# A nanobody against a phage CI repressor-like protein

The target was a protein from Mycobacteriaceae containing a bacteriophage CI repressor N-terminal domain. Its site comprised one face of a helix and the neighboring loops, one of them rich in aspartate.

Target sequence: MTTTYQIRWIPQAVENLLHNHDIQTRNELAKVLGVGRSTVYDAFDDDWSGNASIKVLAAMAGHFRVPLARLVTEPGRR

Starting nanobody (VHH): DVQLQESGGGLVQAGGSLRLSCAASGSSIDDYLTGWWRQAPGKEREFVARINSLGYSYLADSVKGRFTISIDSAENTLALQMNRLKPEDTAVYYCFAVRDIKYWGQGTQVTVSS

Backbone model:
Amino acid sequence: MTTTYQIRWIPQAVENLLHNHDIQTRNELAKVLGVGRSTVYDAFDDDWSGNASIKVLAAMAGHFRVPLARLVTEPGRR
Amino acid sequence: DVQLQESGGGLVQAGGSLRLSCAASGSSIDDYLTGWWRQAPGKEREFVARINSLGYSYLADSVKGRFTISIDSAENTLALQMNRLKPEDTAVYYCFAVRDIKYWGQGTQVTVSS
Repeated sequence: MTTTYQIRWIPQAVENLLHNHDIQTRNELAKVLGVGRSTVYDAFDDDWSGNASIKVLAAMAGHFRVPLARLVTEPGRR
Repeated sequence: DVQLQESGGGLVQAGGSLRLSCAASGSSIDDYLTGWWRQAPGKEREFVARINSLGYSYLADSVKGRFTISIDSAENTLALQMNRLKPEDTAVYYCFAVRDIKYWGQGTQVTVSS
């Protein structure tokens, strides 16, 4: 069995960012970012947890003008 | 790691209220986004509510207006106030805490009789 390292969202950081932009759901986020609903739903659960995809992470960092590292954990950290 | 223990479930008549509590240990609840999911027999887990350490909260449409989520940092607990309960609210309710990995409690049964 191969260990696959993942880049995970930090849900507190995601919630803080999105709350300040009046975004509370994945559907709203998809509309704001201009990405497909399935792409956002694959990246996030309803509690903003999940594995960050490069596409969604880049869209969030670019759209909201925040550093990538603010939204995700480093592999091997809690 | 954080450990979570739910309490406050039980049997209640439709239209009644219950308050669920989730006690956290091993870590401060303030380090996590926390909340509740529920699972009815034969169904997938359903999101109920979330709240972060700043008090930003969101409740699922099915419970909005009837349920309230809160945290008490001093007691290291979160709570779900459930009002105007309906039979379709019958489920095992799980609290969760997530920083990057999600931790779950063992669940508390809520049964709403018509």

All structures and binding outcomes here were computed, and none was tested by experiment. Numbering is sequential along each chain and follows no antibody scheme.

In the starting model, the binder's CDR1 and CDR2 met the target helix from P11 to H19, and CDR2 also reached target Q24 and T25. Binder W37, F47, F96 and K102 faced the target's acidic loop, D45 to D47, while part of CDR3 lay near target R8 and T73. Every mutation was made in the binder, and each variant was compared with the working design, the best one so far.

## CDR2 and the CDR3 tip

R50L+Y56T was predicted to bind much more weakly than the starting design. Binder R50 had formed a salt bridge with target E15, rested against W48 and hydrogen-bonded to the backbone of Q24 and D46, while binder Y56 had covered target N16 and H19. The variant could not be placed reliably on the target, and the effects of the two mutations could not be separated.

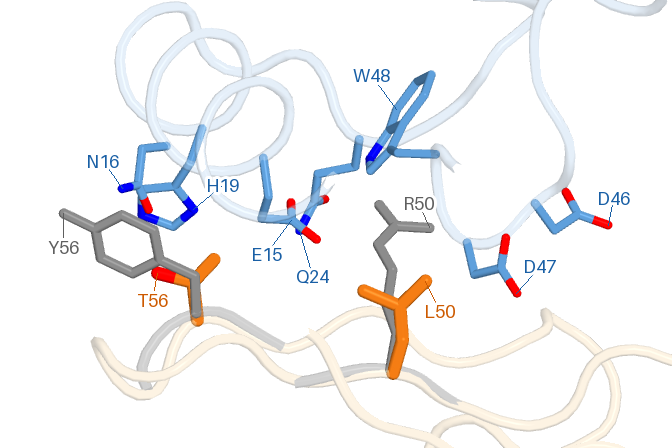
R50L+Y56T laid onto the earlier pose, with old side chains gray, new ones orange, and target residues including E15, H19, Q24 and D46 blue. These views use one predicted model apiece and draw its polar contacts as dashes; the text counts only contacts that most of the models share.

With Y56L, computed binding went down. Leucine still touched target H19 but no longer N16, suggesting that the broad tyrosine ring spanned this stretch of helix better.

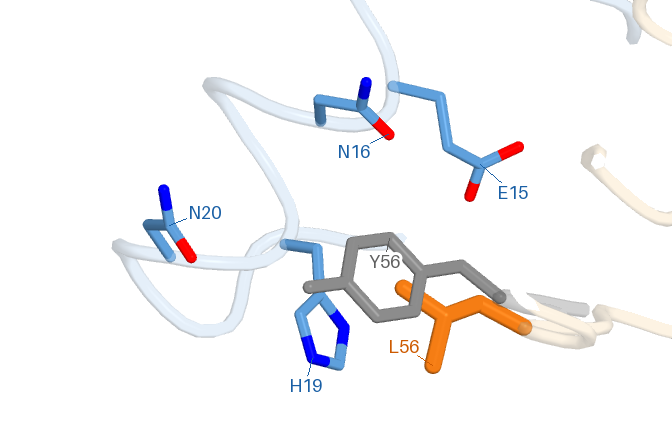
Y56L beside target E15, N16, H19 and N20.

R99Y+D100G was predicted to stabilize the complex and became the working design. Binder R99 had sat near the like charge of target R78, whereas tyrosine lay against target I10 and T73. Glycine only grazed target R8 and T73, which the aspartate had contacted. Less repulsion, new nonpolar contact or a freer backbone could each have contributed.

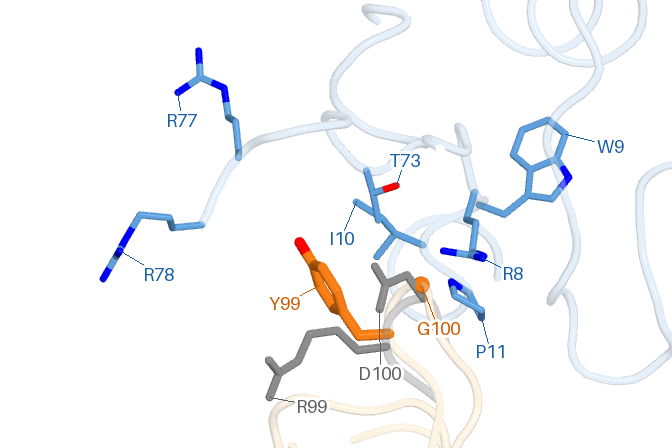
R99Y+D100G with target R8, I10, T73 and R78.

Y58S sent computed binding sharply down. The tyrosine had rested on target Q24 and T25, and serine, probably too short to reach them, made no lasting contact. A new hydrogen bond from binder N52 to target E15 did not compensate.

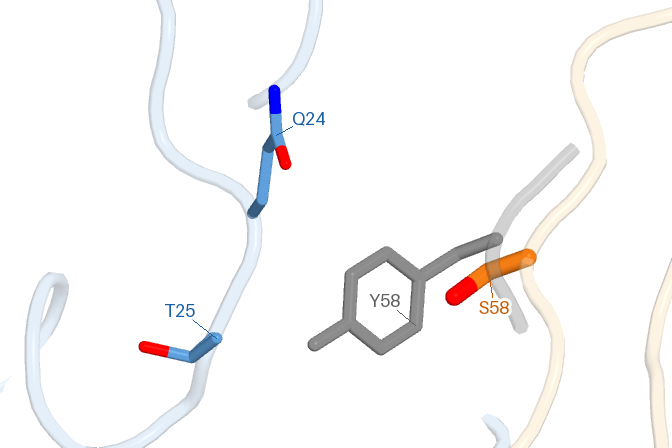
Y58S opposite target Q24 and T25.

The N52S variant was predicted to bind more tightly and was carried forward. Serine kept the asparagine's contact with target Q12 and its hydrogen bond to N16. Nearby, binder R50 settled against target E15 and binder L54 against target N16, so the shorter side chain may have let CDR2 sit closer to the helix.

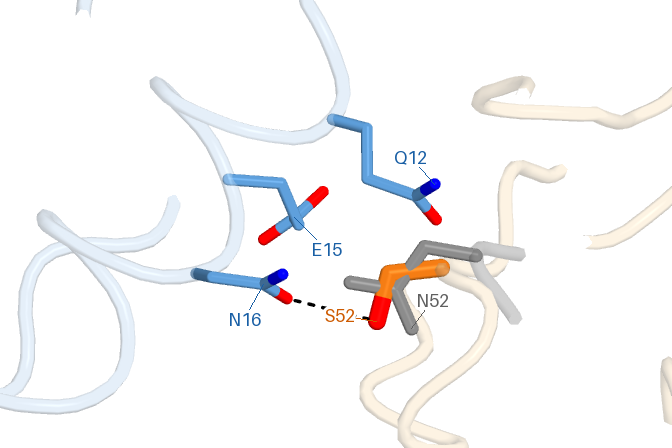
N52S among target Q12, E15 and N16.

## The acidic loop and the helix face

F96K was predicted to destabilize the complex severely. Lysine replaced the ring's contact with target D47 by a salt bridge, but binder W37 lost its hydrogen bond to D47 and its contact with D45, and binder F47 parted from target D46. The phenylalanine probably supported an aromatic cluster that was worth more than an added charge pair.

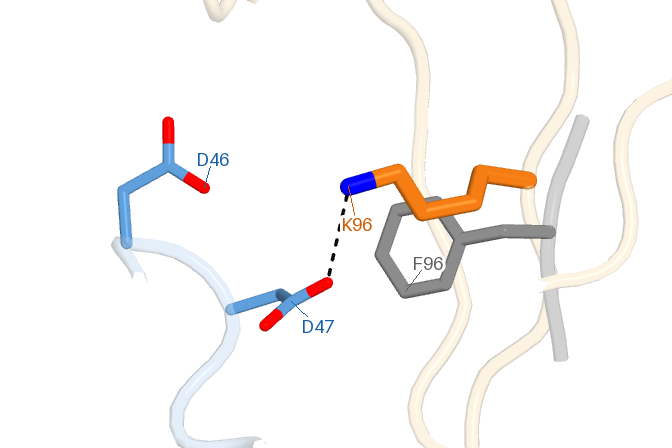
F96K next to target D46 and D47.

Computed binding fell with S53H+Y56Q. Histidine kept the serine's hydrogen bonds to target Q12 and also leaned on it, while glutamine reached target H19 but not N16. Binder S52 lost its own contacts with Q12 and N16. The loss at position 56 echoed Y56L, though either mutation could have been responsible.

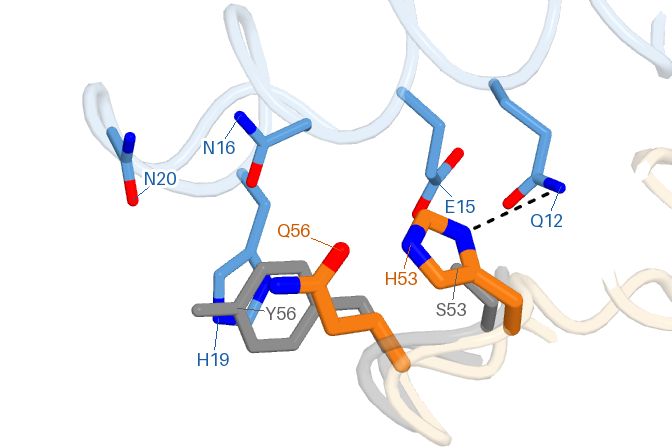
S53H+Y56Q along target Q12, N16 and H19.

D30N+S53G left predicted binding about the same and was not kept. Both positions still hydrogen-bonded to target Q12 through their backbones. The bond from the serine side chain disappeared, which suggested that it was dispensable, at least in this pairing.

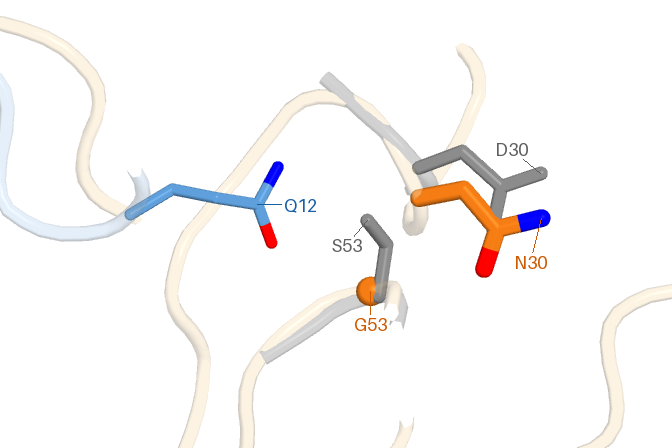
D30N+S53G around target Q12.

The Y56W+F96Y variant was predicted to bind more weakly. Tryptophan covered target N16 and H19 as tyrosine had, and the new ring at position 96 still lay against target D47. These unchanged contacts did not explain the decline.

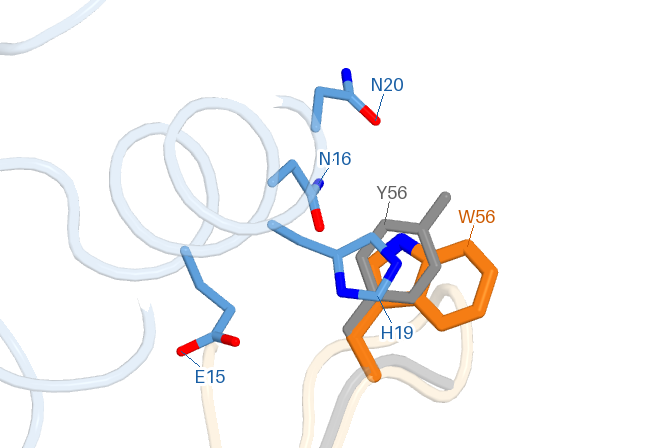
Y56W with target E15, N16, H19 and N20.

K102H made no appreciable difference to computed binding, so lysine stayed. Its salt bridge to target D47 and hydrogen bond to S49 gave way to a histidine hydrogen bond to D47. A polar partner for that aspartate seemed sufficient, even without a full positive charge.

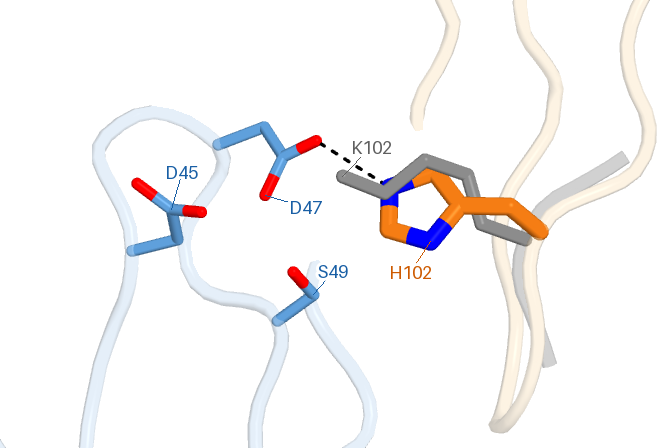
K102H near target D45, D47 and S49.

Predicted binding also held steady with L54V, which was not adopted. The shorter valine only brushed target N16, where leucine had made firmer contact, and binder Y56 gained a hydrogen bond to target N20. Either the leucine contact mattered little or the new bond offset its loss.

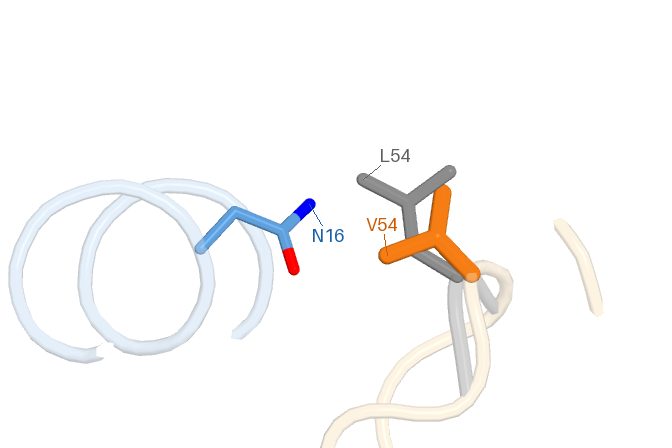
L54V beside target N16.

S52N+Y58W was predicted to bind far more weakly. Asparagine kept the contacts with target Q12 and N16, and tryptophan those with Q24 and T25. However, binder R50 no longer lay snugly against target E15, and binder L54 and Y56 drew away from target N16. Undoing N52S probably accounted for some of this, leaving the cost of the larger ring uncertain.

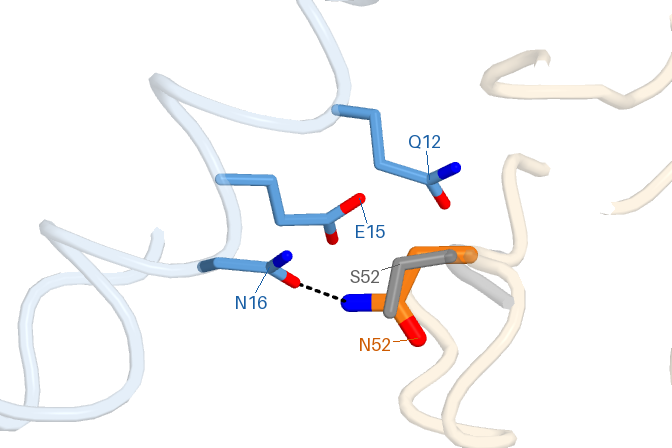
S52N with target Q12, E15 and N16.

On its own, F96Y was predicted to destabilize the complex. The ring stayed against target D47, but binder L33 lost contact with that residue, perhaps because the added hydroxyl crowded a close-fitting patch. This mutation could therefore have explained the result for Y56W+F96Y without any harm from the tryptophan.

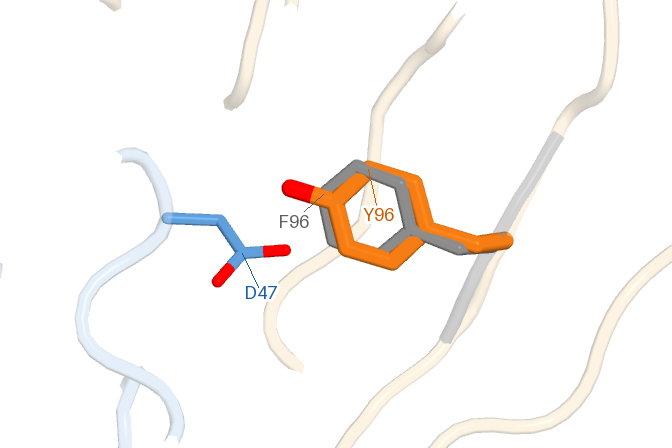
F96Y next to target D47.

## CDR1 and the CDR3 loop

Computed binding dropped steeply with L33I. Leucine had bridged the target helix, at P11, Q12 and E15, and the acidic loop, at D47. Isoleucine kept only the helix contacts, while binder R50 fitted less closely against target E15 and binder S52 lost its hold on target Q12 and N16. Branching nearer the backbone apparently disturbed the neighboring CDR2 as well.

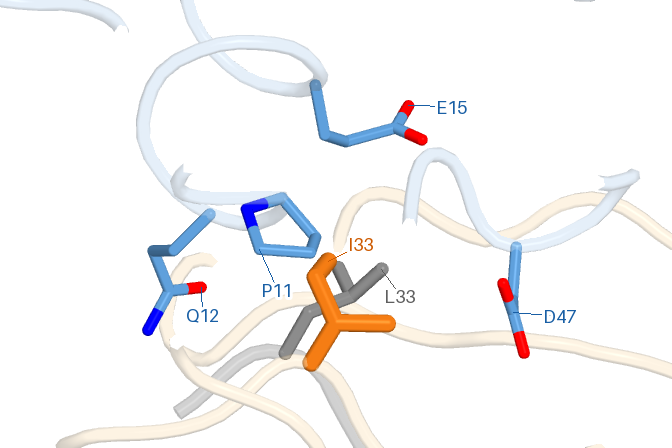
L33I among target P11, Q12, E15 and D47.

Y58E+G100T was predicted to destabilize the complex greatly. Glutamate kept the contact with target Q24 but lost T25. Threonine engaged target R8, I10 and T73 more fully than glycine had and made a backbone hydrogen bond to R8, while binder K102 traded its bond to target S49 for a salt bridge to D45. Given Y58S, removing the ring was a plausible cause, but neither mutation was isolated.

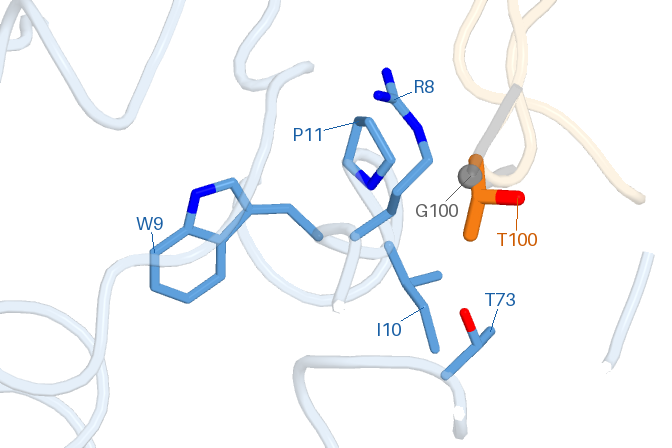
G100T with target R8, W9, I10, P11 and T73.

With Y99R+K102R, computed binding was essentially unchanged, and the working design stood. Arginine at 99 only skimmed target I10 and T73, where tyrosine had rested. Arginine at 102 kept the links to target D47 and S49 and added a salt bridge to D45. A loss and a gain may have cancelled, or both changes may have been minor.

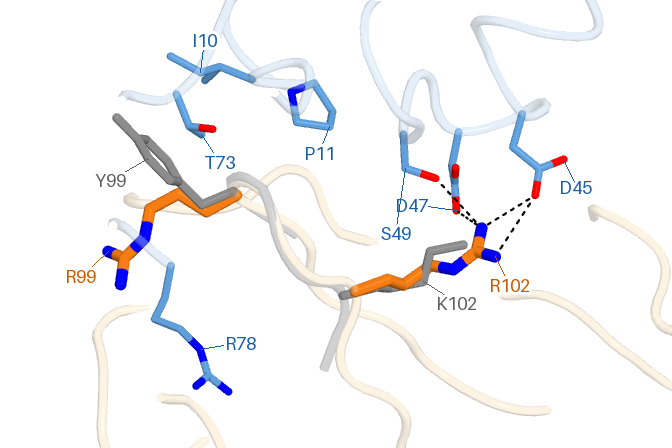
Y99R+K102R with target I10, D45, D47, S49 and T73.

L33F+Y99L was predicted to bind more weakly. Phenylalanine reached the same target residues as leucine, but binder D30 and S52 lost contacts with target Q12, and binder R50 loosened against target E15. Leucine at 99 made only glancing contact around target I10. Crowding at 33 or poorer coverage at 99 could have been the cause.

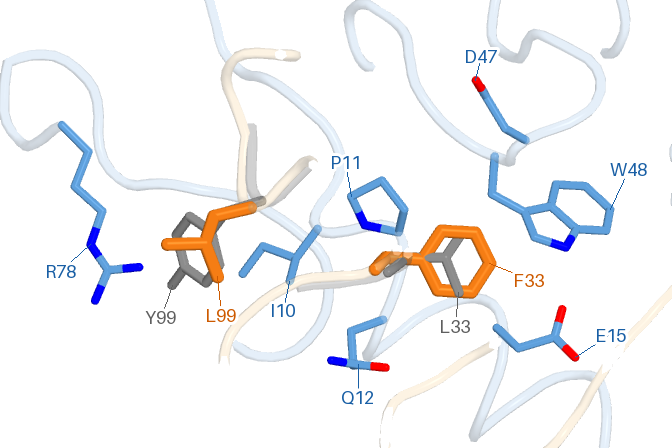
L33F+Y99L near target I10, P11, Q12, E15 and D47.

G100Y lowered computed binding by a wide margin. Where glycine had hardly met the target, tyrosine lay against R8 and T73 and formed a backbone hydrogen bond to R8, so the contacts did not account for the result. Designs with aspartate or threonine here had also fared worse, though alongside other differences, hinting that the loop needed a shape most accessible to glycine.

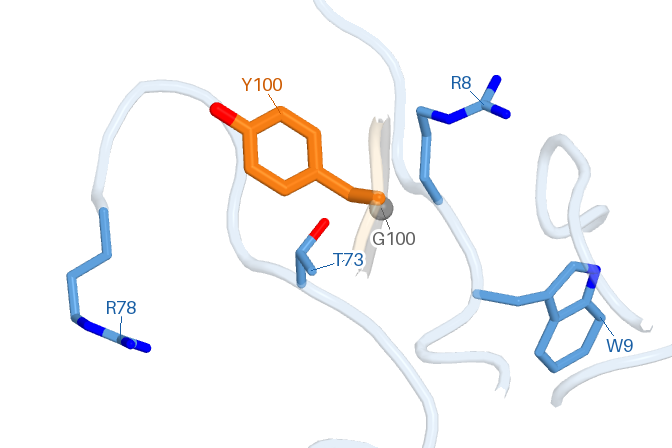
G100Y beside target R8, W9, T73 and R78.

## The interface as a whole

The best design was R99Y+D100G+N52S. It was predicted to bind much more tightly than the starting nanobody, and its interface was modelled with confidence.

Final sequence: DVQLQESGGGLVQAGGSLRLSCAASGSSIDDYLTGWWRQAPGKEREFVARISSLGYSYLADSVKGRFTISIDSAENTLALQMNRLKPEDTAVYYCFAVYGIKYWGQGTQVTVSS

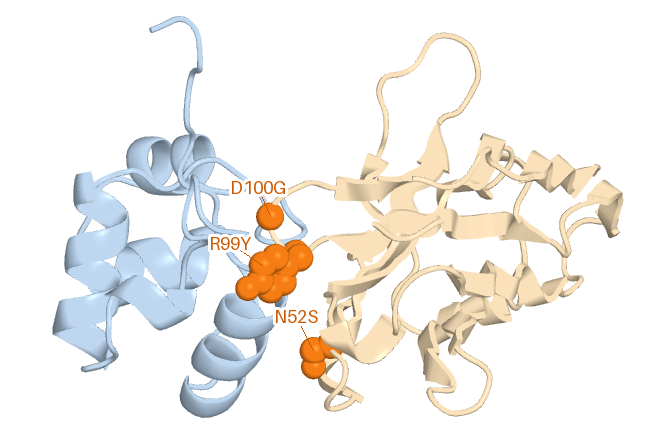
The final complex, with the target pale blue, the binder pale orange and the side chains that differ from the start as orange spheres.

Along the target helix and its adjoining loops, the predictions favored a close fit by CDR1 and CDR2. That meant leucine at binder position 33 to link the helix with target D47, and a small hydrogen-bonding serine at 52. Tyrosine at 56 spanned target N16 and H19, and tyrosine at 58 covered target Q24 and T25. Binder R50 paired with target E15 and nearby backbone, although it was never changed alone.

At the acidic loop, the favored arrangement was binder F96 alongside W37 and F47, with a hydrogen-bond donor or positive side chain at 102. The CDR3 tip did best with glycine at 100, while the case for tyrosine at 99 was less certain. Binder positions 30, 53 and 54 tolerated modest changes.

The predictions argued against removing the rings at 56 and 58, placing isoleucine at 33, adding a charge or hydroxyl at 96, or putting bulk at 100. A new salt bridge or hydrogen bond was no guarantee of tighter predicted binding, particularly when neighboring contacts were lost to make it.